Mutations in a minibinder against a Kitasatospora SseB protein N-terminal domain-containing protein

Target sequence: MPGAELAERLVALHEGQIDSARVVLEFRRSAVLVPTRGGEPLAADLGGVQWLYAFTGEDALMRYAQAGELGPEVPYLTVYGWRLMDVAVPAMGVPAGVAVDVAGPAPFLLPPVRGVVPDAVAVDRG

Starting binder sequence: MLKDLDEILRNMKKLYKEGKETAAKKLREPYKDSFESEEALDAFVKAMTEAIFEMMKMVYENEQ

A model of the two together, with the target as the first chain:
Amino acid sequence: MPGAELAERLVALHEGQIDSARVVLEFRRSAVLVPTRGGEPLAADLGGVQWLYAFTGEDALMRYAQAGELGPEVPYLTVYGWRLMDVAVPAMGVPAGVAVDVAGPAPFLLPPVRGVVPDAVAVDRG
Amino acid sequence: MLKDLDEILRNMKKLYKEGKETAAKKLREPYKDSFESEEALDAFVKAMTEAIFEMMKMVYENEQ
């Protein structure tokens, strides 16, 4: 199942069994669900960064939809994580990251830093 | 980079309960030498703090 191994890696991270670097690598190779509005990925401006939302599966997306009262059917795209990091994030034109499994018990952040997003759009100096 | 992100993610509930100001101070320390200026560091810390708090807000408001 796309995203099933990523979900297990997120739990392992929160349990202290693996680190964020391994989760970043697993995220890139995983298919994730990206909710949309009007055909565009949902994003939130939090603290001056645009955060795209990504979910490891429909259960994770539904938890978010329920918390946000979006209704039972949220349109979404299924994409590989590397497309989000290497294509979608740079295309935002502003500092951007990805928030994974928000509203869930094992969330993850992909901040706009070197090693996570392409260096050209990272906000840190390395 | 991602150093100490692990600890931040594992302690998000505690950070949320402690409040944004305290959480931002704790988030700042691991990254204090990673930015060209204090302004860039402040912006990054704010972005991380707001994202963490939004994620936790949804968890606590969705608890039933």
């Amino acid at each position: 199942m796309p995203g099933a191994e990523l979900a297990e890696r997120l739990v392992a991270l929160h349990e202290g069994q693996i680190d964020s670097a391994r989760v970043v690598l697993e995220f890139r190779r995983s298919a994730v669900l990206v909710p949309t509005r009007g055909g565009e990925p949902l994003a939130a401006d939090l603290g001056g960064v645009q955060w795209l939302y990504a979910f490891t599966g429909e259960d994770a997306l539904m938890r978010y939809a329920q918390a946000g009262e979006l209704g039972p059917e949220v349109p979404y795209l299924t994409v590989y994580g590397w497309r989000l990091m290497d294509v979608a994030v740079p295309a935002m034109g502003v500092p951007a990251g990805v928030a994974v499994d928000v509203a869930g018990p094992a969330p993850f952040l992909l901040p706009p830093v070197r090693g996570v997003v392409p260096d050209a759009v990272a906000v840190d100096r390395g | 980079m991602l150093k100490d992100l692990d600890e931040i993610l594992r302690n998000m509930k505690k950070l949320y309960k402690e409040g944004k100001e305290t959480a931002a101070k704790k988030l700042r320390e691991p990254y204090k030498d990673s930015f060209e200026s204090e302004e860039a560091l402040d912006a990054f810390v704010k972005a991380m703090t707001e994202a963490i708090f939004e994620m936790m807000k949804m968890v606590y408001e969705n608890e039933q």

The site on this SseB N-terminal domain-containing protein combined nonpolar strand residues (L46, V49, W51, F108, L109) with neighboring helices and loops. Helix 1 of the 64-residue binder lay against target L13, S20 and F108, helix 3 crossed the strands toward A67 and A103, and a binder loop met target V123 to R125. All structures and effects on binding were computed rather than measured. Each variant was made from, and compared with, the best design so far, termed the baseline.

1. A47G lowered predicted binding. In helix 3, binder A47 had rested on target G47 and V49, whereas glycine only grazed that surface. Losing the methyl group probably loosened the fit, and glycine may also have made the helix less stable. The starting design remained the baseline.

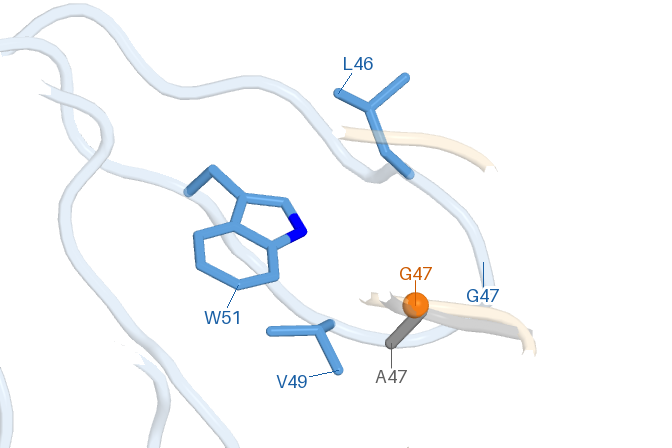
Binder A47G beside target L46, G47, V49 and W51, with the old side chain in gray, the new in orange and target residues in blue. Throughout, dashed lines are the polar contacts of just the one model drawn; a bond that most other predictions lack is treated as absent in the text.

2. For binding to the target, D4L/L9N/E54N was predicted to be beneficial. In helix 1, binder N9 kept the leucine's contact with target F108 and added hydrogen bonds to the L109 backbone and, through its own backbone, to H14. Binder position 4 had no stable contact before or after, and position 54 stayed against target L46. The new bonds made L9N the likeliest contributor, although it was not tested alone. All three mutations were carried forward.

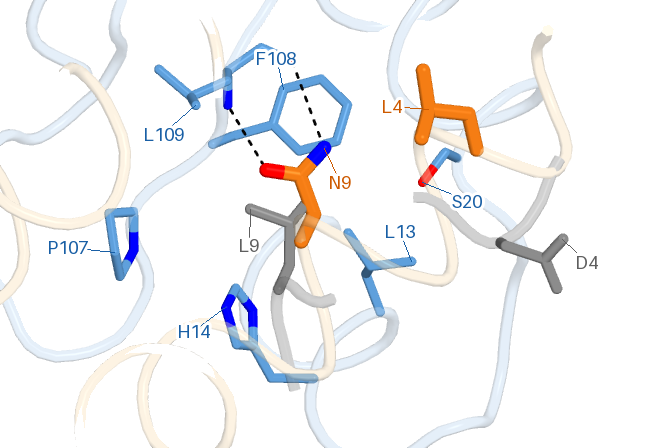
Binder L9N and D4L, shown with target H14, S20, F108 and L109.

3. The V59Q variant outperformed the baseline in modelled binding. Near the end of helix 3, valine had touched target A103; glutamine instead lay against G104 and hydrogen-bonded to its backbone. A longer, polar side chain appeared to suit the accessible backbone of this target loop. V59Q was retained.

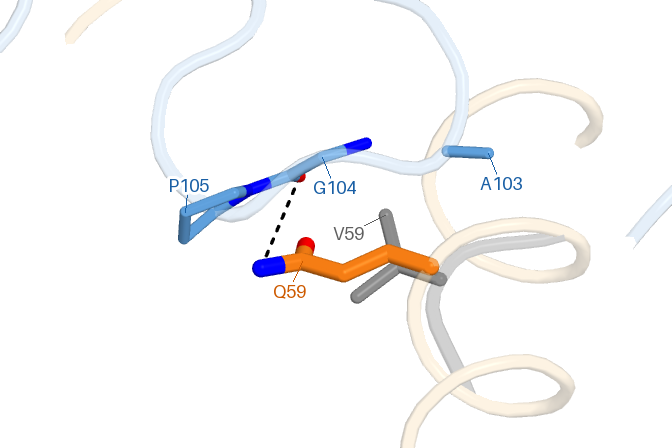
Binder V59Q beside target A103, G104 and P105.

4. With Q59H, the design was expected to bind about as well as the baseline. Histidine preserved the hydrogen bond to the target G104 backbone but lost the packing there, suggesting that the bond mattered more than the side chain's shape. Binder Q59 was kept.

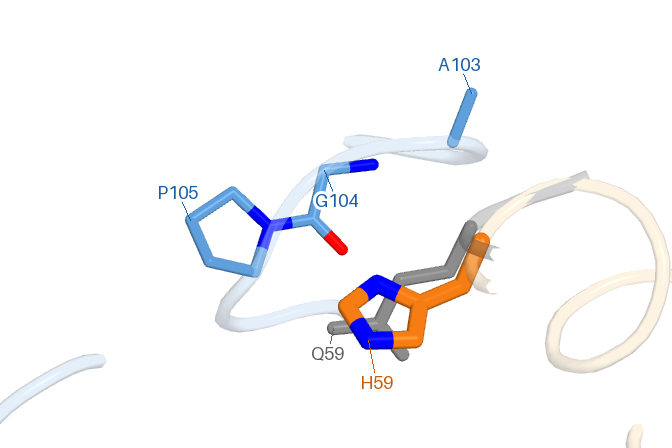
Binder Q59H beside target A103, G104 and P105.

5. F44I/A51W/N54M likely disfavored complex formation, according to the prediction. In helix 3, binder A51 had fitted against target W51 and L109, and the tryptophan replacing it also reached L46, Y53, A99 and V102. Binder I44 exchanged target V113 for P112, M54 scarcely reached target L46, and binder A47 and E50 both lost their packing on target G47. The bulky ring may have displaced the helix, but its effect was not isolated. The baseline was unchanged.

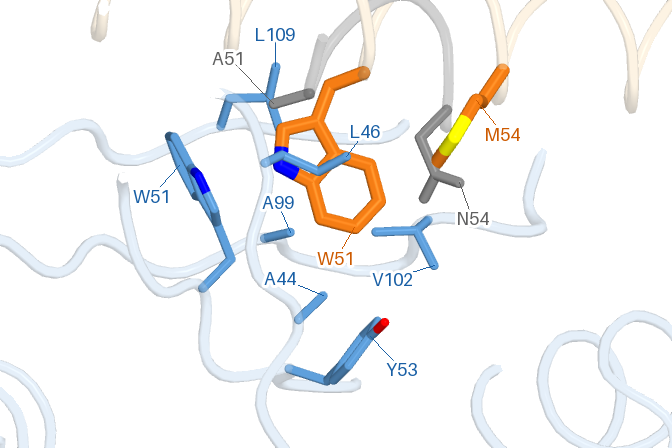
Binder A51W and N54M, shown with target L46, W51, Y53, A99, V102 and L109.

6. S34E/N62A raised predicted binding. Binder loop residue 34 kept its backbone hydrogen bond with target R125, although glutamate brought a like charge near D124. At the end of helix 3, N62 had hydrogen-bonded to the backbones of target R63 and A103, whereas A62 simply rested on A103. Binder L2 also gained contact with target V24 and G115. These contacts did not clearly explain the gain, though alanine's preference for helices may have helped. Both mutations entered the baseline.

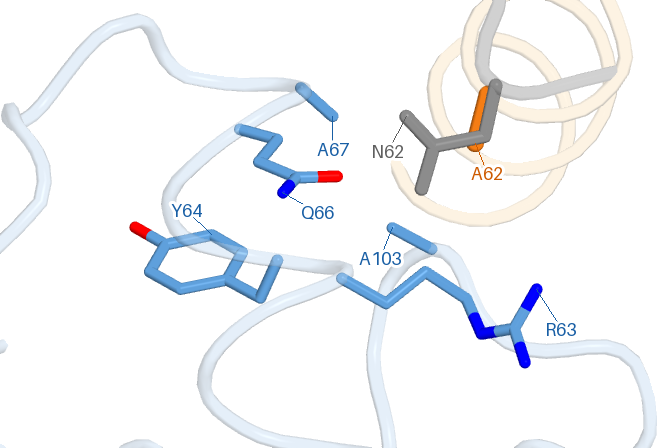
Binder N62A beside target R63, A67 and A103.

7. For computed binding, M12F/E50Y was harmful. In helix 1, binder F12 kept the methionine's contact with target L109 but traded F108 for H14 and P107, while binder L2 lost its packing on target A21, V24 and G115. Binder Y50 met target L46 and G47 as glutamate had. A shift of helix 1 around the rigid ring was one possible cause, but the mutations were not separated. Neither was kept.

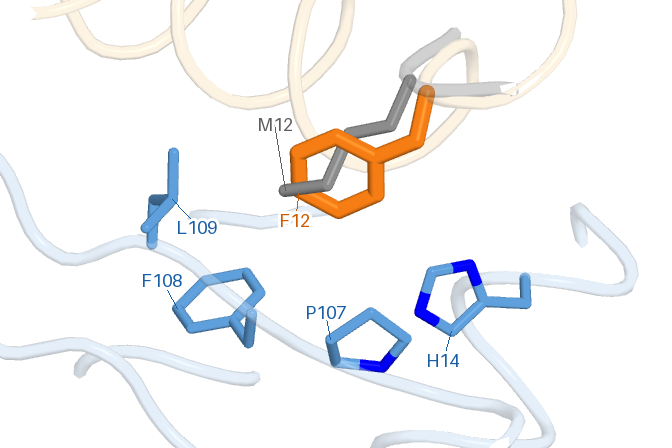
Binder M12F beside target H14, P107, F108 and L109.

8. The E50Q/A51D/N54Y variant fell far below the baseline in predicted binding. Binder Q50 replaced packing with a hydrogen bond to the target G47 backbone, and Y54 reached target Y53 as well as L46. Binder D51 placed a carboxylate against target L46, W51 and L109. Burying a charge among these nonpolar residues was a plausible cause, although the other mutations could have contributed. The variant was discarded.

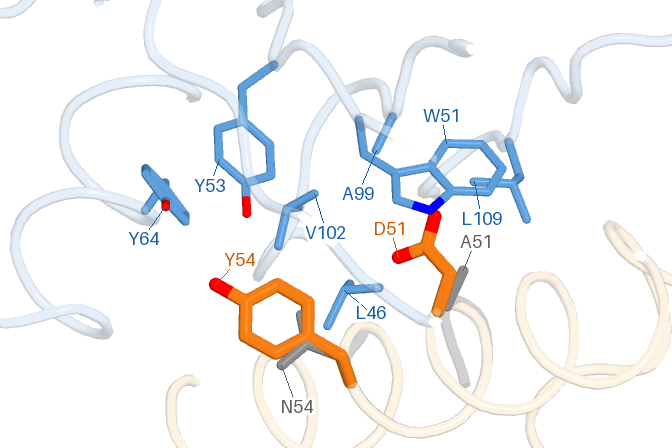
Binder A51D and N54Y, shown with target L46, W51, Y53 and L109.

9. With P30L/M58L, the design was predicted to bind about the same. Binder position 30, in helix 2, made no lasting target contact with either residue. In helix 3, L58 retained the methionine's contacts with target A67, V102 and A103 but lost Y64, so leucine seemed an adequate cover for this patch. The baseline stood.

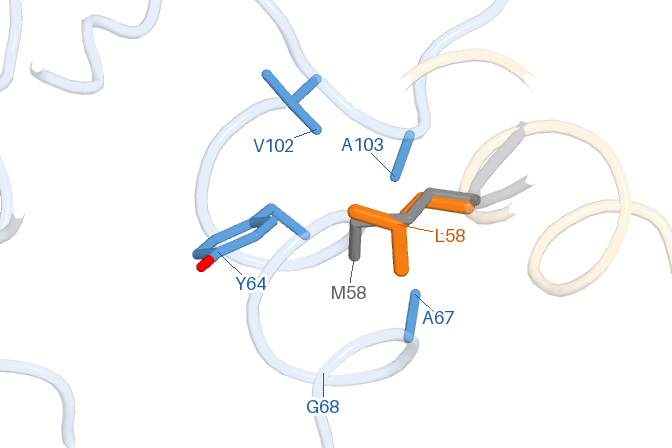
Binder M58L beside target Y64, A67, V102 and A103.

10. N54E likely left modelled complex formation unaffected. This return to the starting residue lay against target L46 just as asparagine had. The result suggested that E54N had contributed little to variant 2, and binder N54 stayed in place.

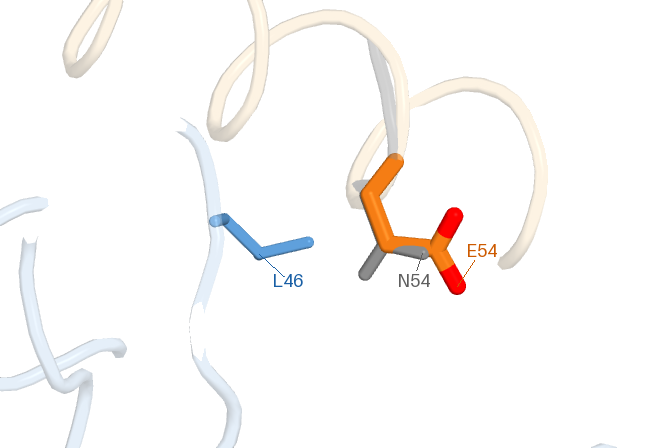
Binder N54E beside target L46.

11. N9L/A47D/I52V sharply lowered predicted binding. Binder L9 still touched target F108 but could not reproduce the asparagine's hydrogen bond to the L109 backbone. Binder D47 put a charge against target G47 and V49, where alanine had fitted, while position 52 only brushed target L109 with either residue. The lost bond and the charge at a close contact were both plausible causes. None of these mutations was retained.

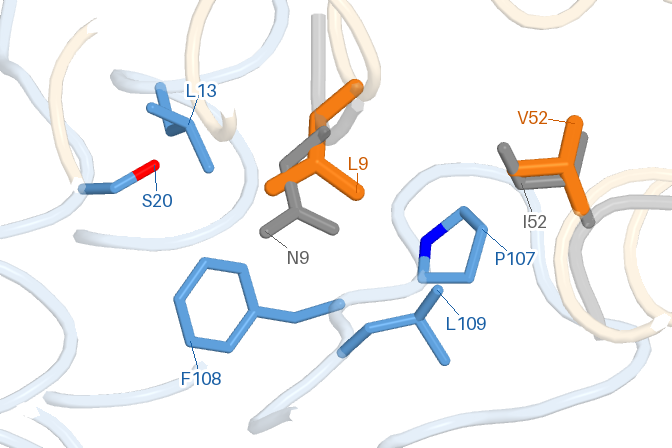
Binder N9L and I52V, shown with target P107, F108 and L109.

12. For binding to the target, D6S/A47G was predicted to be detrimental. In helix 1, binder S6 kept hydrogen bonds to target S20 but lost the aspartate's contact with D19. Binder G47 formed a backbone hydrogen bond with target G47 yet gave up the alanine's packing there and on V49. Because A47G had been unfavorable alone, it was the likelier cause. The baseline was kept.

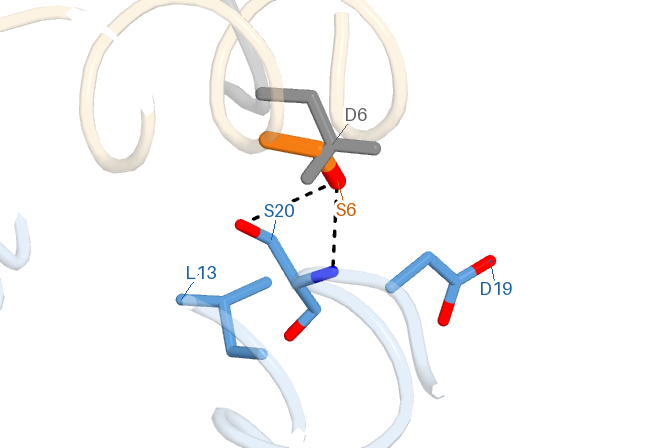
Binder D6S beside target L13, D19 and S20.

13. The D6S/K26E variant paralleled the baseline in computed binding. Binder S6 again hydrogen-bonded to target S20, and position 26, in helix 2, had no persistent target contact with either charge. Serine thus appeared able to stand in for aspartate, further implicating A47G in variant 12. Neither mutation was adopted.

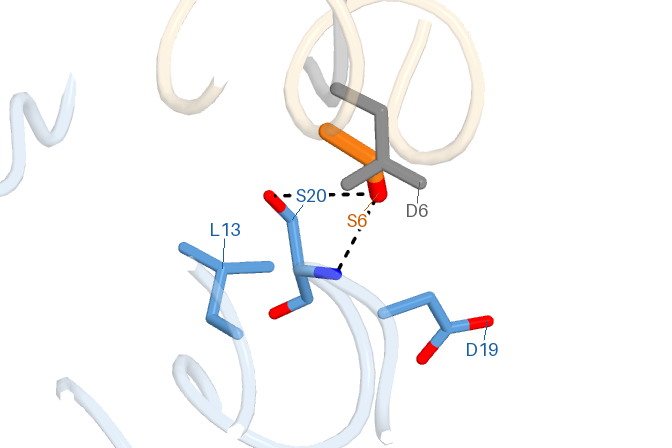
Binder D6S, shown with target L13, D19 and S20.

14. With L5V/E34A/E36A, expected binding was about the same. In helix 1, binder V5 kept contact with target P111 but lost S20. In the loop, A34 preserved the backbone hydrogen bond with target R125 and removed the like charge near D124, while A36 gave up most of the glutamate's contact with R125. The loop's glutamate side chains therefore seemed dispensable, pointing tentatively to N62A in variant 6. The baseline did not change.

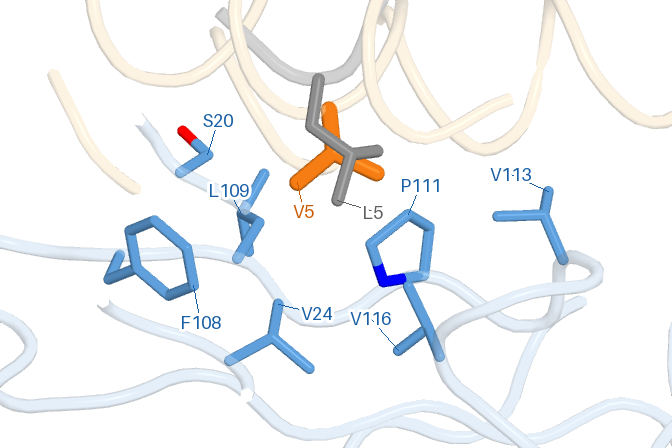
Binder L5V beside target S20, F108, P111 and V116.

15. M1R/M48V was predicted to disfavor complex formation. At the binder's N terminus, methionine had touched target V113 and D124; arginine formed a salt bridge with D124 but also approached the positively charged R114. In helix 3, M48 had nestled against target W51, L109 and P111, which the shorter valine hardly reached. Lost nonpolar packing, charge repulsion or both may have outweighed the salt bridge. The variant was set aside.

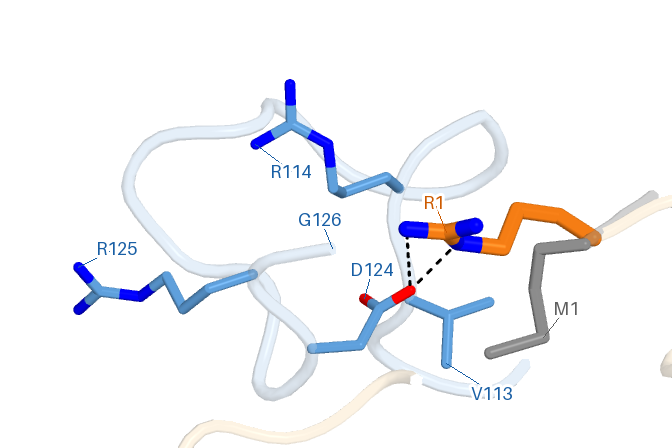
Binder M1R beside target V113, R114 and D124.

16. E50D/A62K greatly reduced modelled binding. Binder D50 kept the contacts with target L46 and G47 and added a hydrogen bond to the G47 backbone. Binder K62 replaced the alanine's packing on target A103 with a hydrogen bond to its backbone, but brought a positive charge close to R63. Repulsion there, or aspartate's weaker helix preference at position 50, could have been responsible. Neither mutation was carried forward.

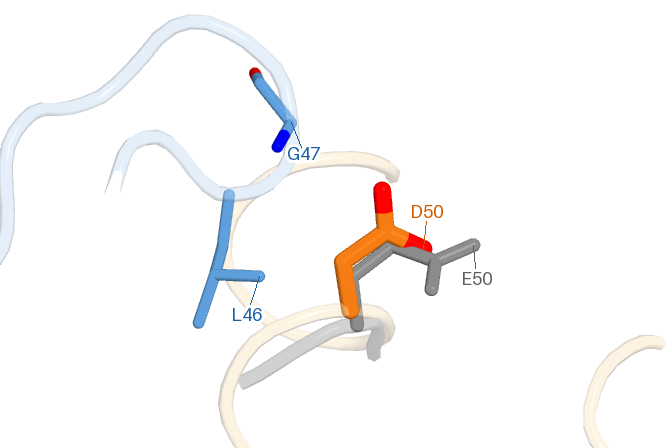
Binder E50D beside target L46 and G47.

17. For predicted binding, L2F/F35K/F44Y was severely harmful. In the baseline, binder L2 in helix 1 had lain against target A21, V24 and G115, loop residue F35 against V123 and D124, and F44 in helix 3 against V113. The variant could not be placed reliably on the target, so its contacts could not be interpreted. Adding bulk, charge and polarity at these largely nonpolar contacts may have disrupted docking or folding. The baseline was retained.

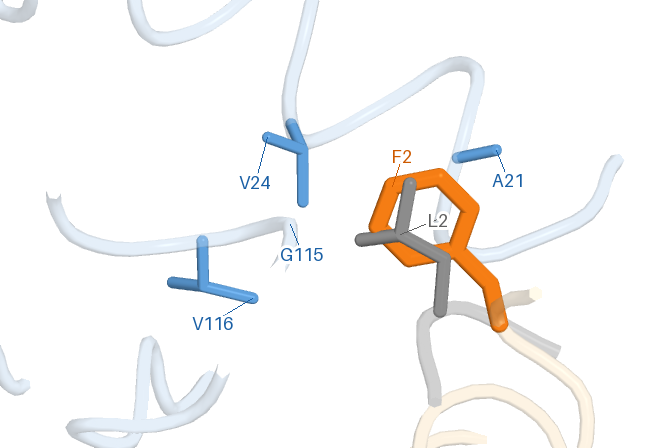
Binder L2F, shown with target A21, V24, G115 and V116.

18. The M56V variant matched the baseline in predicted binding. In helix 3, binder M56 had only skimmed target P107, and valine made no stable contact, consistent with a peripheral position. M56 was kept.

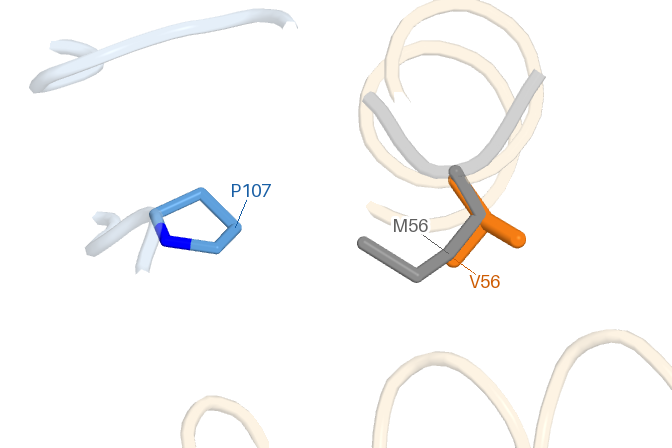
Binder M56V, shown with target P107.

The best design overall was variant 6, which carried D4L/L9N/S34E/E54N/V59Q/N62A relative to the start. Its predicted binding was far better than that of the starting design, and its interface was modelled with confidence.

Final binder sequence: MLKLLDEINRNMKKLYKEGKETAAKKLREPYKDEFESEEALDAFVKAMTEAIFNMMKMQYEAEQ

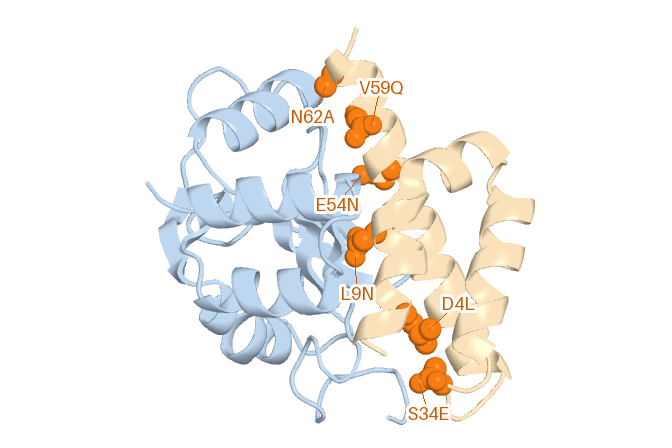
The final complex, with the target in pale blue, the binder in pale orange and side chains that differ from the start as orange spheres.

Taken together, the predictions favored a close nonpolar fit along helix 3, supported by polar side chains that reached the target's backbone. The clearest gain came from glutamine at binder position 59, bonded to target G104, and histidine served about equally. Asparagine at position 9, bonded to target L109, and alanine at 62, against A103, were favored as parts of combined mutations. The nonpolar fit rested on small binder residues, A47 and A51, and the longer M48, M55 and M58 over the surface formed by target V49, W51, V102 and L109, with binder L2, F35 and F44 covering adjoining patches. Binder positions 6 (aspartate or serine), 54 (asparagine or glutamate) and 58 (methionine or leucine) appeared tolerant.

The predictions disfavored glycine at binder position 47. Less certainly, since the mutations came in groups, they argued against aspartate at 47 or 51, tryptophan at 51, a shortened side chain at 48, positive charge near target R63 or R114, and altering binder L2, F35 and F44 together. Every variant that replaced binder E50 also fared worse, though none changed it alone.